# Fitting a minibinder to an Escherichia prophage protein

Oily side chains are best hidden from water, while charged ones need water or a partner. The site on this Escherichia prophage protein demanded both, because its helices mixed leucine, isoleucine and valine with charged residues, and its loops offered backbone groups for hydrogen bonding.

Target sequence: MSERNYEAIGRCVILRKRIEENLCALRKIKSEIVSADSPFLSGEELNGAYSLVLSIETNVNRCRELLDSTIKLVDEHNQYAVAAGLGAICIRPEGEAF

Starting minibinder: MSVVERIFIKLGYKPAKPGEFKSPEEERRNFLRFFVKNWPKVKRELLRFLYQEYLKRGGKLPPFF

This is the structural model for those sequences.
């Protein structure tokens, strides 16, 4: 058992966990948008509506960051996957086998 | 230009002309009324925009849409 294989396995495990965390965060943001009802704002509705606008801008930027980070993590994982004796993470257009 | 502003213009929001509103507060209120009135359309356009951001990366991620 070589130290190279042990190190590559450890790196892949960490990268897979980080990838899964990013995908979970992306799904959460999408779910929040999908589930958001009409902003029938009561009380201080104008300030609440403005906060919602800012939240949308923040969430869009967060999604971009998560997408870019996840692609880098998948590419890095797949660089170590051969040495680890693990399968590469499949990156395919929608409609391909996963 | 922000994502919300781009969506608003697509949905027919007319930017304020100079002097059209008495104060910045009135202009902000007008913007937010449009937002509230058109939220279902804004939501659909926002989801479409996020799907396009995913597609720009060539579908390198597992689908989450």
């Amino acid at each position: 058992m070589s130290e190279r294989n042990y190190e590559a396995i450890g790196r892949c495990v960490i990268l897979r966990k980080r990838i899964e965390e990013n995908l979970c965060a992306l799904r959460k943001i999408k779910s929040e948008i999908v589930s958001a009802d009409s902003p029938f704002l009561s009380g201080e509705e104008l300030n609440g509506a403005y906060s919602l606008v800012l939240s949308i801008e923040t969430n869009v930027n967060r999604c971009r960051e998560l997408l870019d980070s996840t692609i880098k993590l998948v590419d890095e994982h797949n660089q170590y996957a051969v040495a680890a004796g693990l399968g590469a993470i499949c990156i395919r257009p929608e409609g391909e086998a996963f | 230009m922000s994502v919300v502003e781009r969506i608003f213009i697509k949905l027919g929001y007319k930017p304020a002309k100079p002097g059209e509103f008495k104060s910045p507060e009135e202009e902000r209120r007008n913007f937010l009324r449009f937002f509230v009135k058109n939220w279902p359309k804004v939501k659909r356009e926002l989801l479409r925009f996020l799907y396009q951001e995913y597609l720009k990366r060539g579908g390198k991620l597992p689908p989450f849409f």

The binder began with a short helix 1 beside target E57, a long helix 2 running along the site, and a C-terminal loop forming a tail. All structures and effects on binding here were computed, not measured. Each round applied its swaps to the incumbent, the best design so far, and was judged against it.

## Helix 2 and the tail

Round 1 tried R57K+G59W, which was predicted to leave the binder less able to bind. Binder R57 had lain against target L67 and I71 and formed a salt bridge with D68, whereas lysine only grazed D68. The tryptophan reached target L67 and I71, but binder K60 and L61 lost contacts in that area. Lysine keeps the charge but lacks arginine's reach and flat head, which may have outweighed any benefit from the ring.

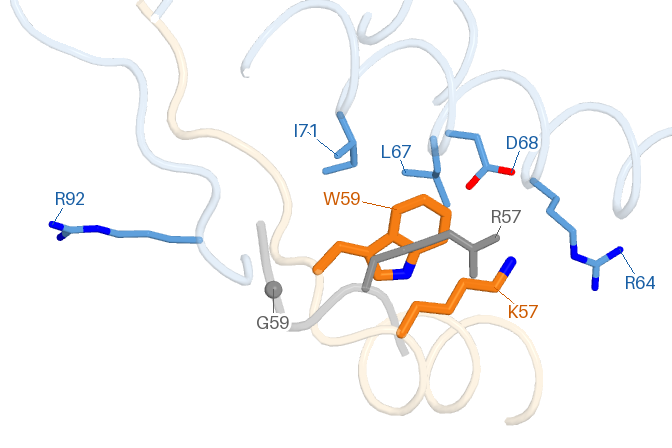
G59W and R57K near target L67, D68 and I71, with old side chains gray, new ones orange and target residues blue. Only one of the repeated predictions is pictured each time, with dashes for its possible hydrogen bonds; some don't hold up in repeat predictions, and the text doesn't count them.

Round 2, L46K+L61I, likely made a far poorer binder than the incumbent. Binder L46 had rested on target I33 and I56, and binder L61 on target L67, T70 and I71. The variant could not be placed reliably. Burying a charge between isoleucines seemed the likelier problem, though the change of branching at 61 was not tested separately.

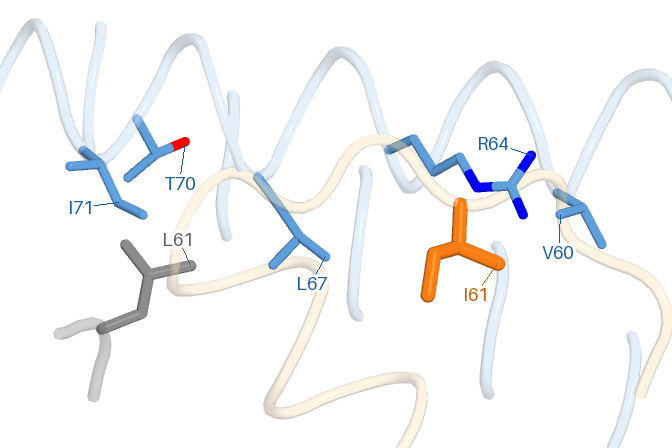
L61I near target L67, T70 and I71, with the variant laid onto the earlier design's pose.

With L50G+Y51K in round 3, the binder was expected to hold the target more loosely. Binder L50 had covered target V60 and C63, while binder Y51 only brushed target E94. No dependable pose emerged. Glycine removes the nonpolar side chain and tends to destabilize helices, and either effect could have mattered.

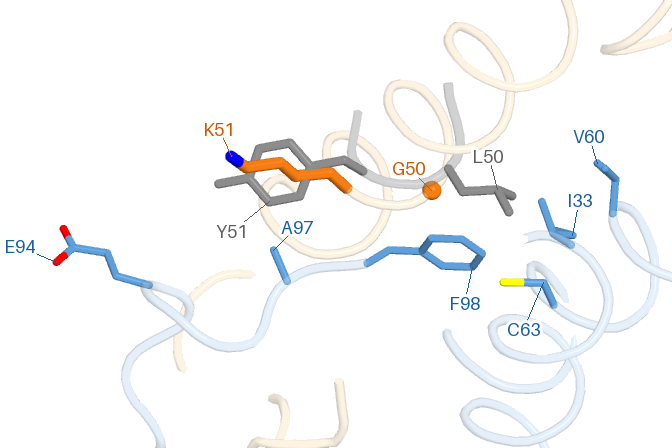
L50G and Y51K, with target residues including V60, C63 and E94.

Round 4's L46G+P62D was predicted to bind much less well, and its placement was uncertain. Glycine removed the side chain that had met target I33 and I56. Aspartate put a charge where binder P62 had touched target L23. Both swaps plausibly gave up hydrophobic contact.

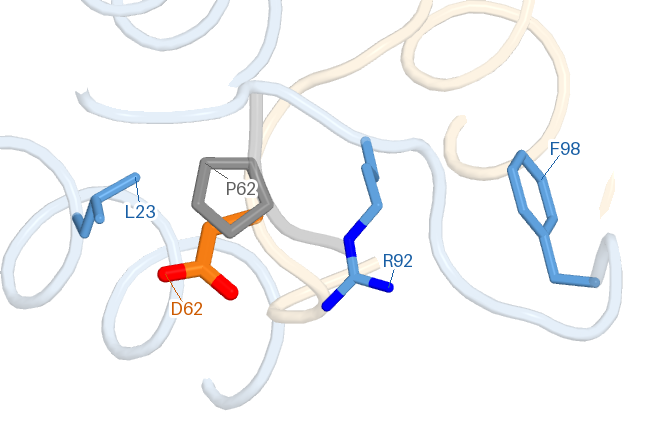
P62D with target L23, R92 and F98.

Round 5 brought K43L+P62I, likely a far weaker binder, again without a trustworthy pose. Binder K43 had leaned on target I33 and hydrogen-bonded to the backbone of V34 and A36, bonds that a leucine side chain cannot make. Isoleucine kept position 62 nonpolar but removed proline's restraint on the tail. Either loss could have contributed.

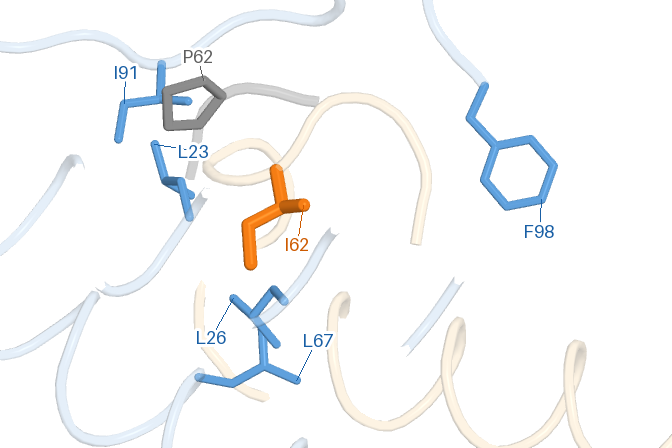
P62I among target residues including L23, L26 and F98.

Once G59W+F65P was adopted in round 6, the modelled binder held the target much more tightly, and it became the incumbent. Binder G59 had hardly reached the target, but W59 spread over target L67, T70, I71, P93 and E94. Position 65 moved from target K30 to F98. Binder L50 also gained target F98 and binder Y54 gained target L67, while binder K60 and L61 gave up helix contacts and K60 came near the like-charged target R92.

A broad indole suits such a nonpolar patch, and proline may have helped shape the tail. G59W had also been in the losing round 1, so its value apparently depended on keeping R57, adding P65, or both.

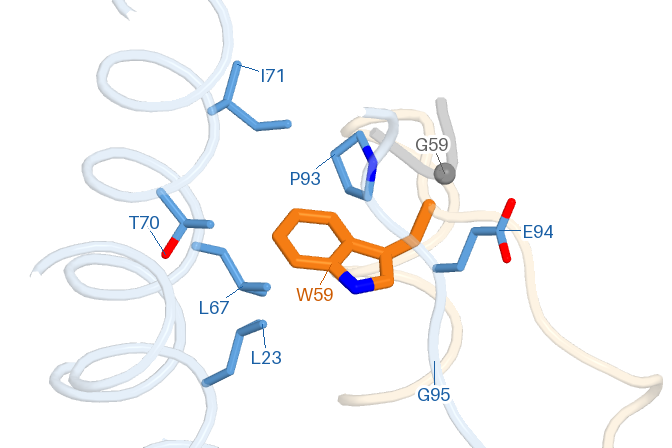
G59W among target residues including L67, T70, I71, P93 and E94.

## Along the two binder helices

Round 7's R28M+Y51H was predicted to weaken binding. Methionine settled against target Y50, which binder R28 had only skimmed. However, binder Y51 had by now come to rest on target F98, and histidine made no lasting contact. Binder F35 and W39 also lost target P39, and binder F49 lost target V60. The smaller, more polar ring may have been a poorer partner for phenylalanine.

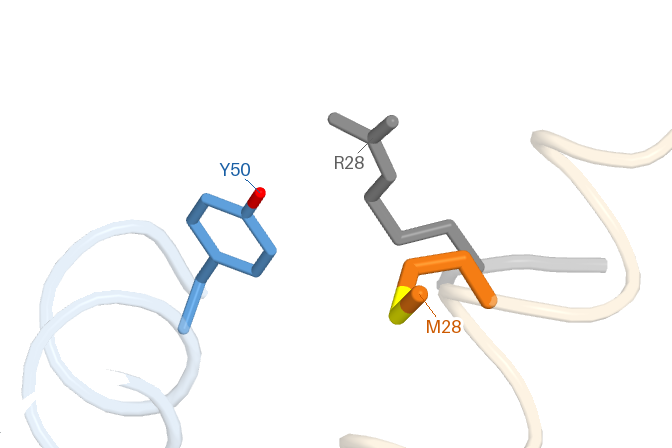
R28M beside target Y50.

Round 8, K43R+E53N, likely gave a far poorer binder, with no reliable placement. Binder K43 had bonded to the backbone of target V34 and A36, and binder E53 had formed a salt bridge with target R64. Neutral asparagine cannot keep that charge pairing, and arginine's wider tip may not have fitted where lysine's did.

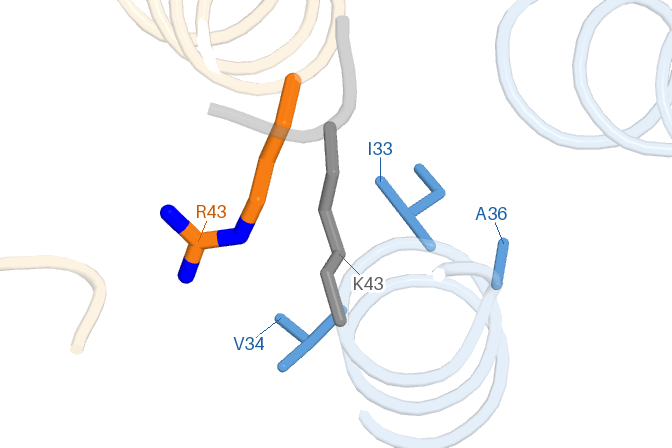
K43R near target I33, V34 and A36.

With F8L+F49Y in round 9, the binder was expected to bind more tightly, and this variant became the incumbent. Binder F49 had lain against target V60 and R64. Tyrosine kept the V60 contact and hydrogen-bonded to R64, as suits a boundary between oily and charged surface. Binder V3 gained a backbone hydrogen bond to target E57, though some nonpolar contacts lapsed, including binder L50 with target V60. Position 8 had no steady target contact before or after. The hydroxyl was the more visible explanation, but an indirect effect of L8 could not be excluded.

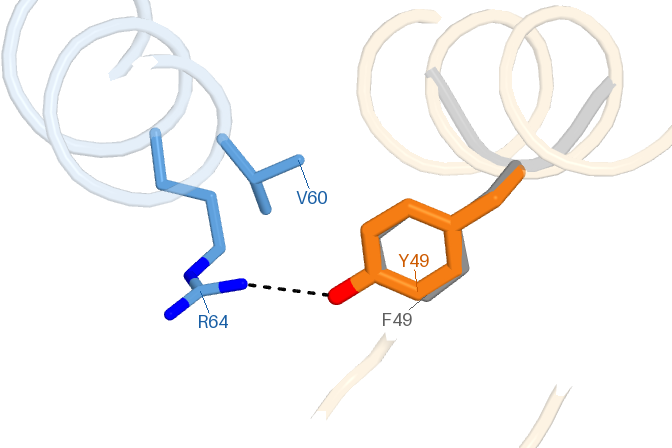
F49Y with target V60 and R64.

Round 10's V4K+L50S was predicted to leave the binder far less able to bind, and no pose was convincing. Binder V4 had nestled against target V53, I56 and E57, and binder L50 against target C63 and F98. Both swaps put polar groups on largely hydrophobic surface, a cost that the nearby acidic E57 apparently did not repay.

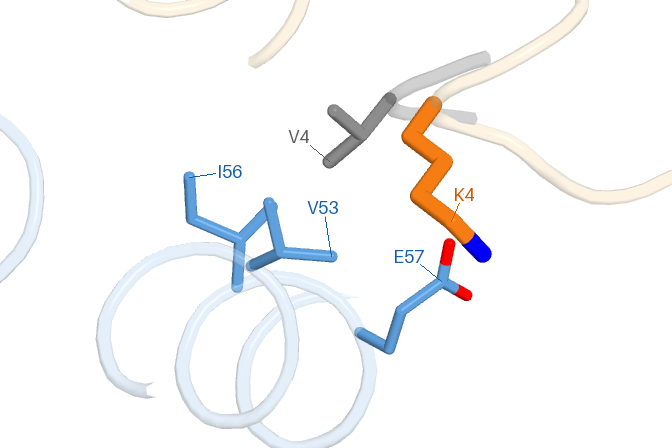
V4K near target V53, I56 and E57.

## The flanks of the site

Round 11, R28M+R57F, likely produced a poorer binder. Position 28 touched target Y50 with either side chain. F57 kept target L67 and reached I91, but gave up I71 and the salt bridge to D68. The pose shifted: binder Y54 and L55 found new contacts, while binder Y49 lost target V60 and R64, and binder L50 lost target C63. The added hydrophobic contact seemingly did not compensate.

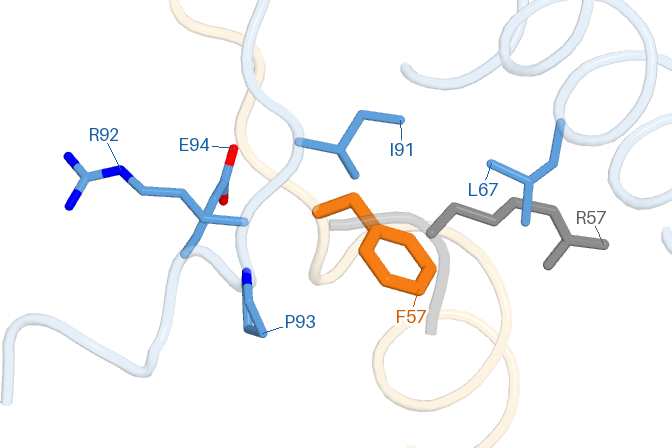
R57F near target L67, I91 and P93, with the old binder laid onto the new pose.

With Y51G+P62G in round 12, the modelled binder held on more loosely. Binder G51 scarcely reached target F98, which the tyrosine had rested against. Binder P62 no longer had a steady contact, and G62 formed a backbone-to-backbone hydrogen bond with target C90. Binder E53 regained its salt bridge to target R64, but binder Y49 lost target V60 and binder L61 lost target F98. Thinner packing and greater flexibility probably outweighed the polar gains.

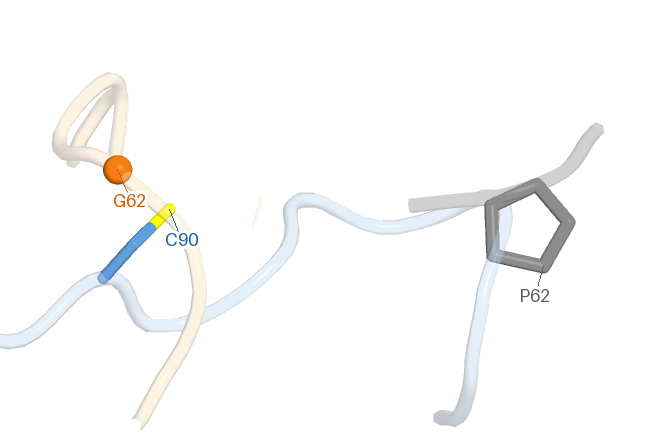
P62G beside target C90, with the old binder laid onto the new pose.

Round 13's R28V+R33F was predicted to bind far less well. Binder R28 had met target Y50, and binder R33 had just grazed target L46. The variant took a different pose, with binder V28 on target L23 and I91, and binder F33 among target L67, I71, I91, R92, P93 and F98. The new hydrophobic residues may have drawn the binder toward the patch its tail had occupied, at the expense of the original fit.

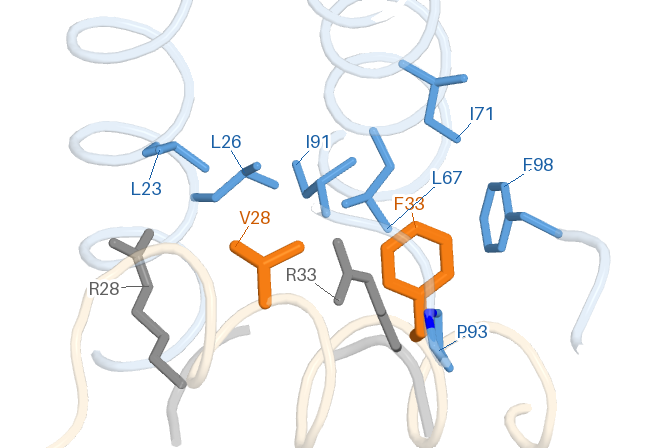
R28V and R33F with target residues including L23, L67, I91 and F98, the old binder laid onto the new pose.

## Beside the target's helices and loops

Round 14, K43P+R57H, likely gave a far weaker binder, and its position on the target was unresolved. Proline could not replace binder K43's hydrogen bonds to the backbone of target V34 and A36, and it tends to disrupt helices. Histidine, shorter and mostly neutral, was a poor stand-in for binder R57's salt bridge to target D68.

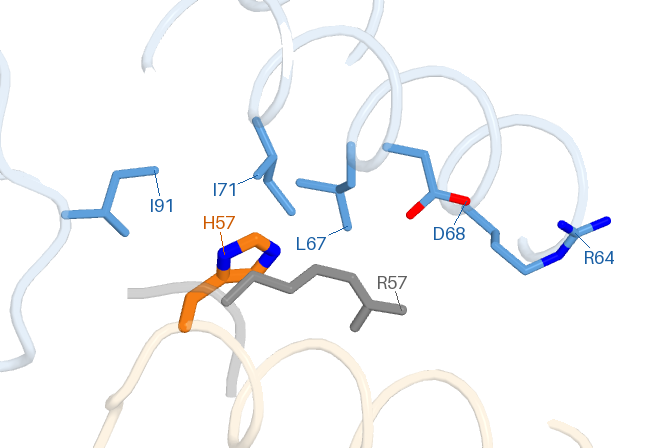
R57H near target L67, D68 and I71.

With V4L+K43E in round 15, the binder was expected to bind more loosely. Binder L4 still met target V53, I56 and E57, but the backbone hydrogen bonds from binder positions 3 and 4 to E57 disappeared. Binder E43 only brushed target I33, V34 and A36. A carboxylate cannot donate hydrogen bonds to backbone carbonyls as lysine does, and the larger leucine may have nudged helix 1.

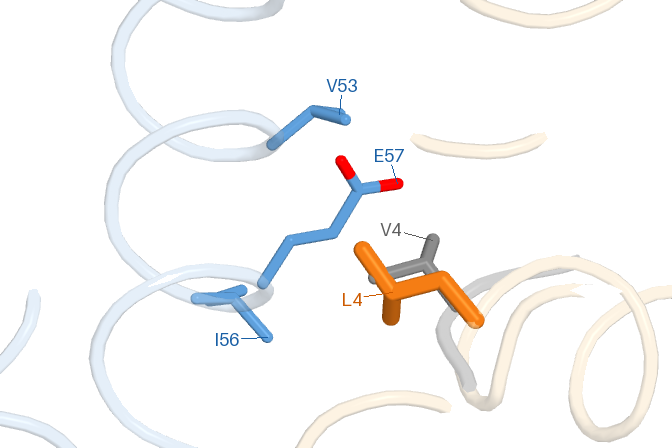
V4L with target V53, I56 and E57.

Round 16's R29E+L46F was predicted to reduce binding. Binder position 29 stayed against target L46 despite its reversed charge. Binder F46 kept target I33 and I56 and added V60. Binder F31 lost target V53, while binder K43 gained target I33 and binder E53 formed a salt bridge with target R64. These contacts did not clearly explain the decline.

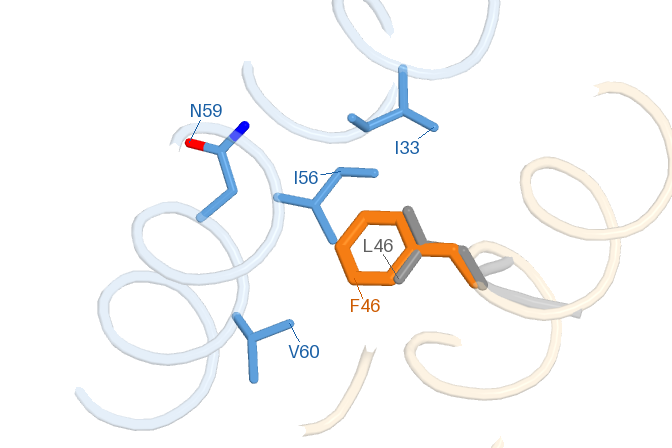
L46F among target I33, I56, N59 and V60.

Round 17, W59G+P65F, likely made a poorer binder than the incumbent. It undid round 6 while retaining L8 and Y49. Glycine surrendered the tryptophan's contacts with target L67, T70 and I71 and only skimmed I91, while binder position 65 returned from target F98 to K30. The pose shifted, and binder Y51, Y54 and L61 all left target F98. This supported the value of W59 and P65 as a pair without separating them.

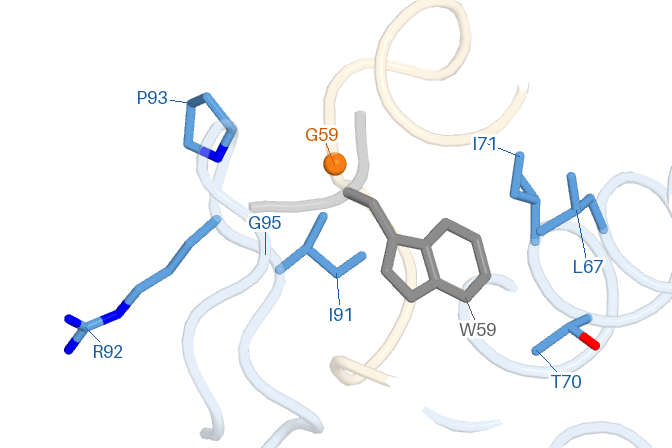
W59G near target L67, T70, I71 and I91.

## What this target wants from a binder

The best design came from round 9 and carried F8L+F49Y+G59W+F65P. It was predicted to bind far better than the start, with a confidently modelled interface.

Final minibinder: MSVVERILIKLGYKPAKPGEFKSPEEERRNFLRFFVKNWPKVKRELLRYLYQEYLKRGWKLPPFP

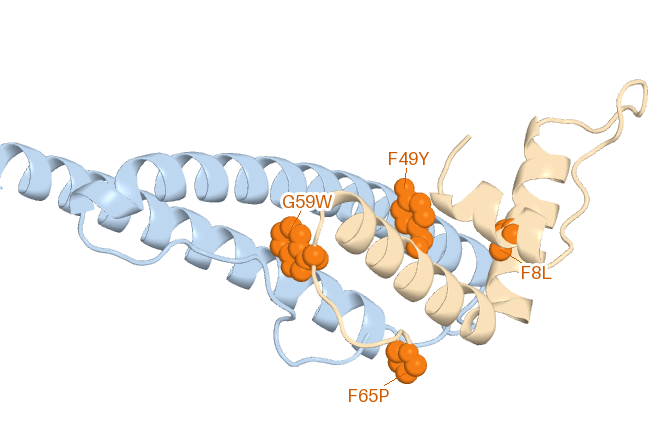
The final complex, with the target pale blue, the binder pale orange and side chains that differ from the start as orange spheres.

Because swaps came in pairs, preferences at single positions remain inferences. The predictions favored a continuous hydrophobic face, with binder V4, L46 and L50 fitted against target V53, I56, I33 and C63. Binder L32, F35, W39 and L47 extended that face but were never varied. Toward the tail, the predictions favored tryptophan at 59 over target L67, T70 and I71, together with proline at 65, in an arrangement that gathered binder Y51, Y54, L61 and F64 around target F98.

Among polar contacts, the models favored lysine at binder 43 for the backbone of target V34 and A36, and arginine at 57 for target D68. They also favored tyrosine at 49 and glutamate at 53 beside target R64, with the start of the binder's backbone bonded to target E57.

The predictions argued against charged or tiny side chains on the hydrophobic face, and against replacing K43 or R57, even with the same charge. Extra hydrophobic bulk was not reliably helpful: variants carrying it at binder 4, 33, 46 or 57 were all predicted to bind less well.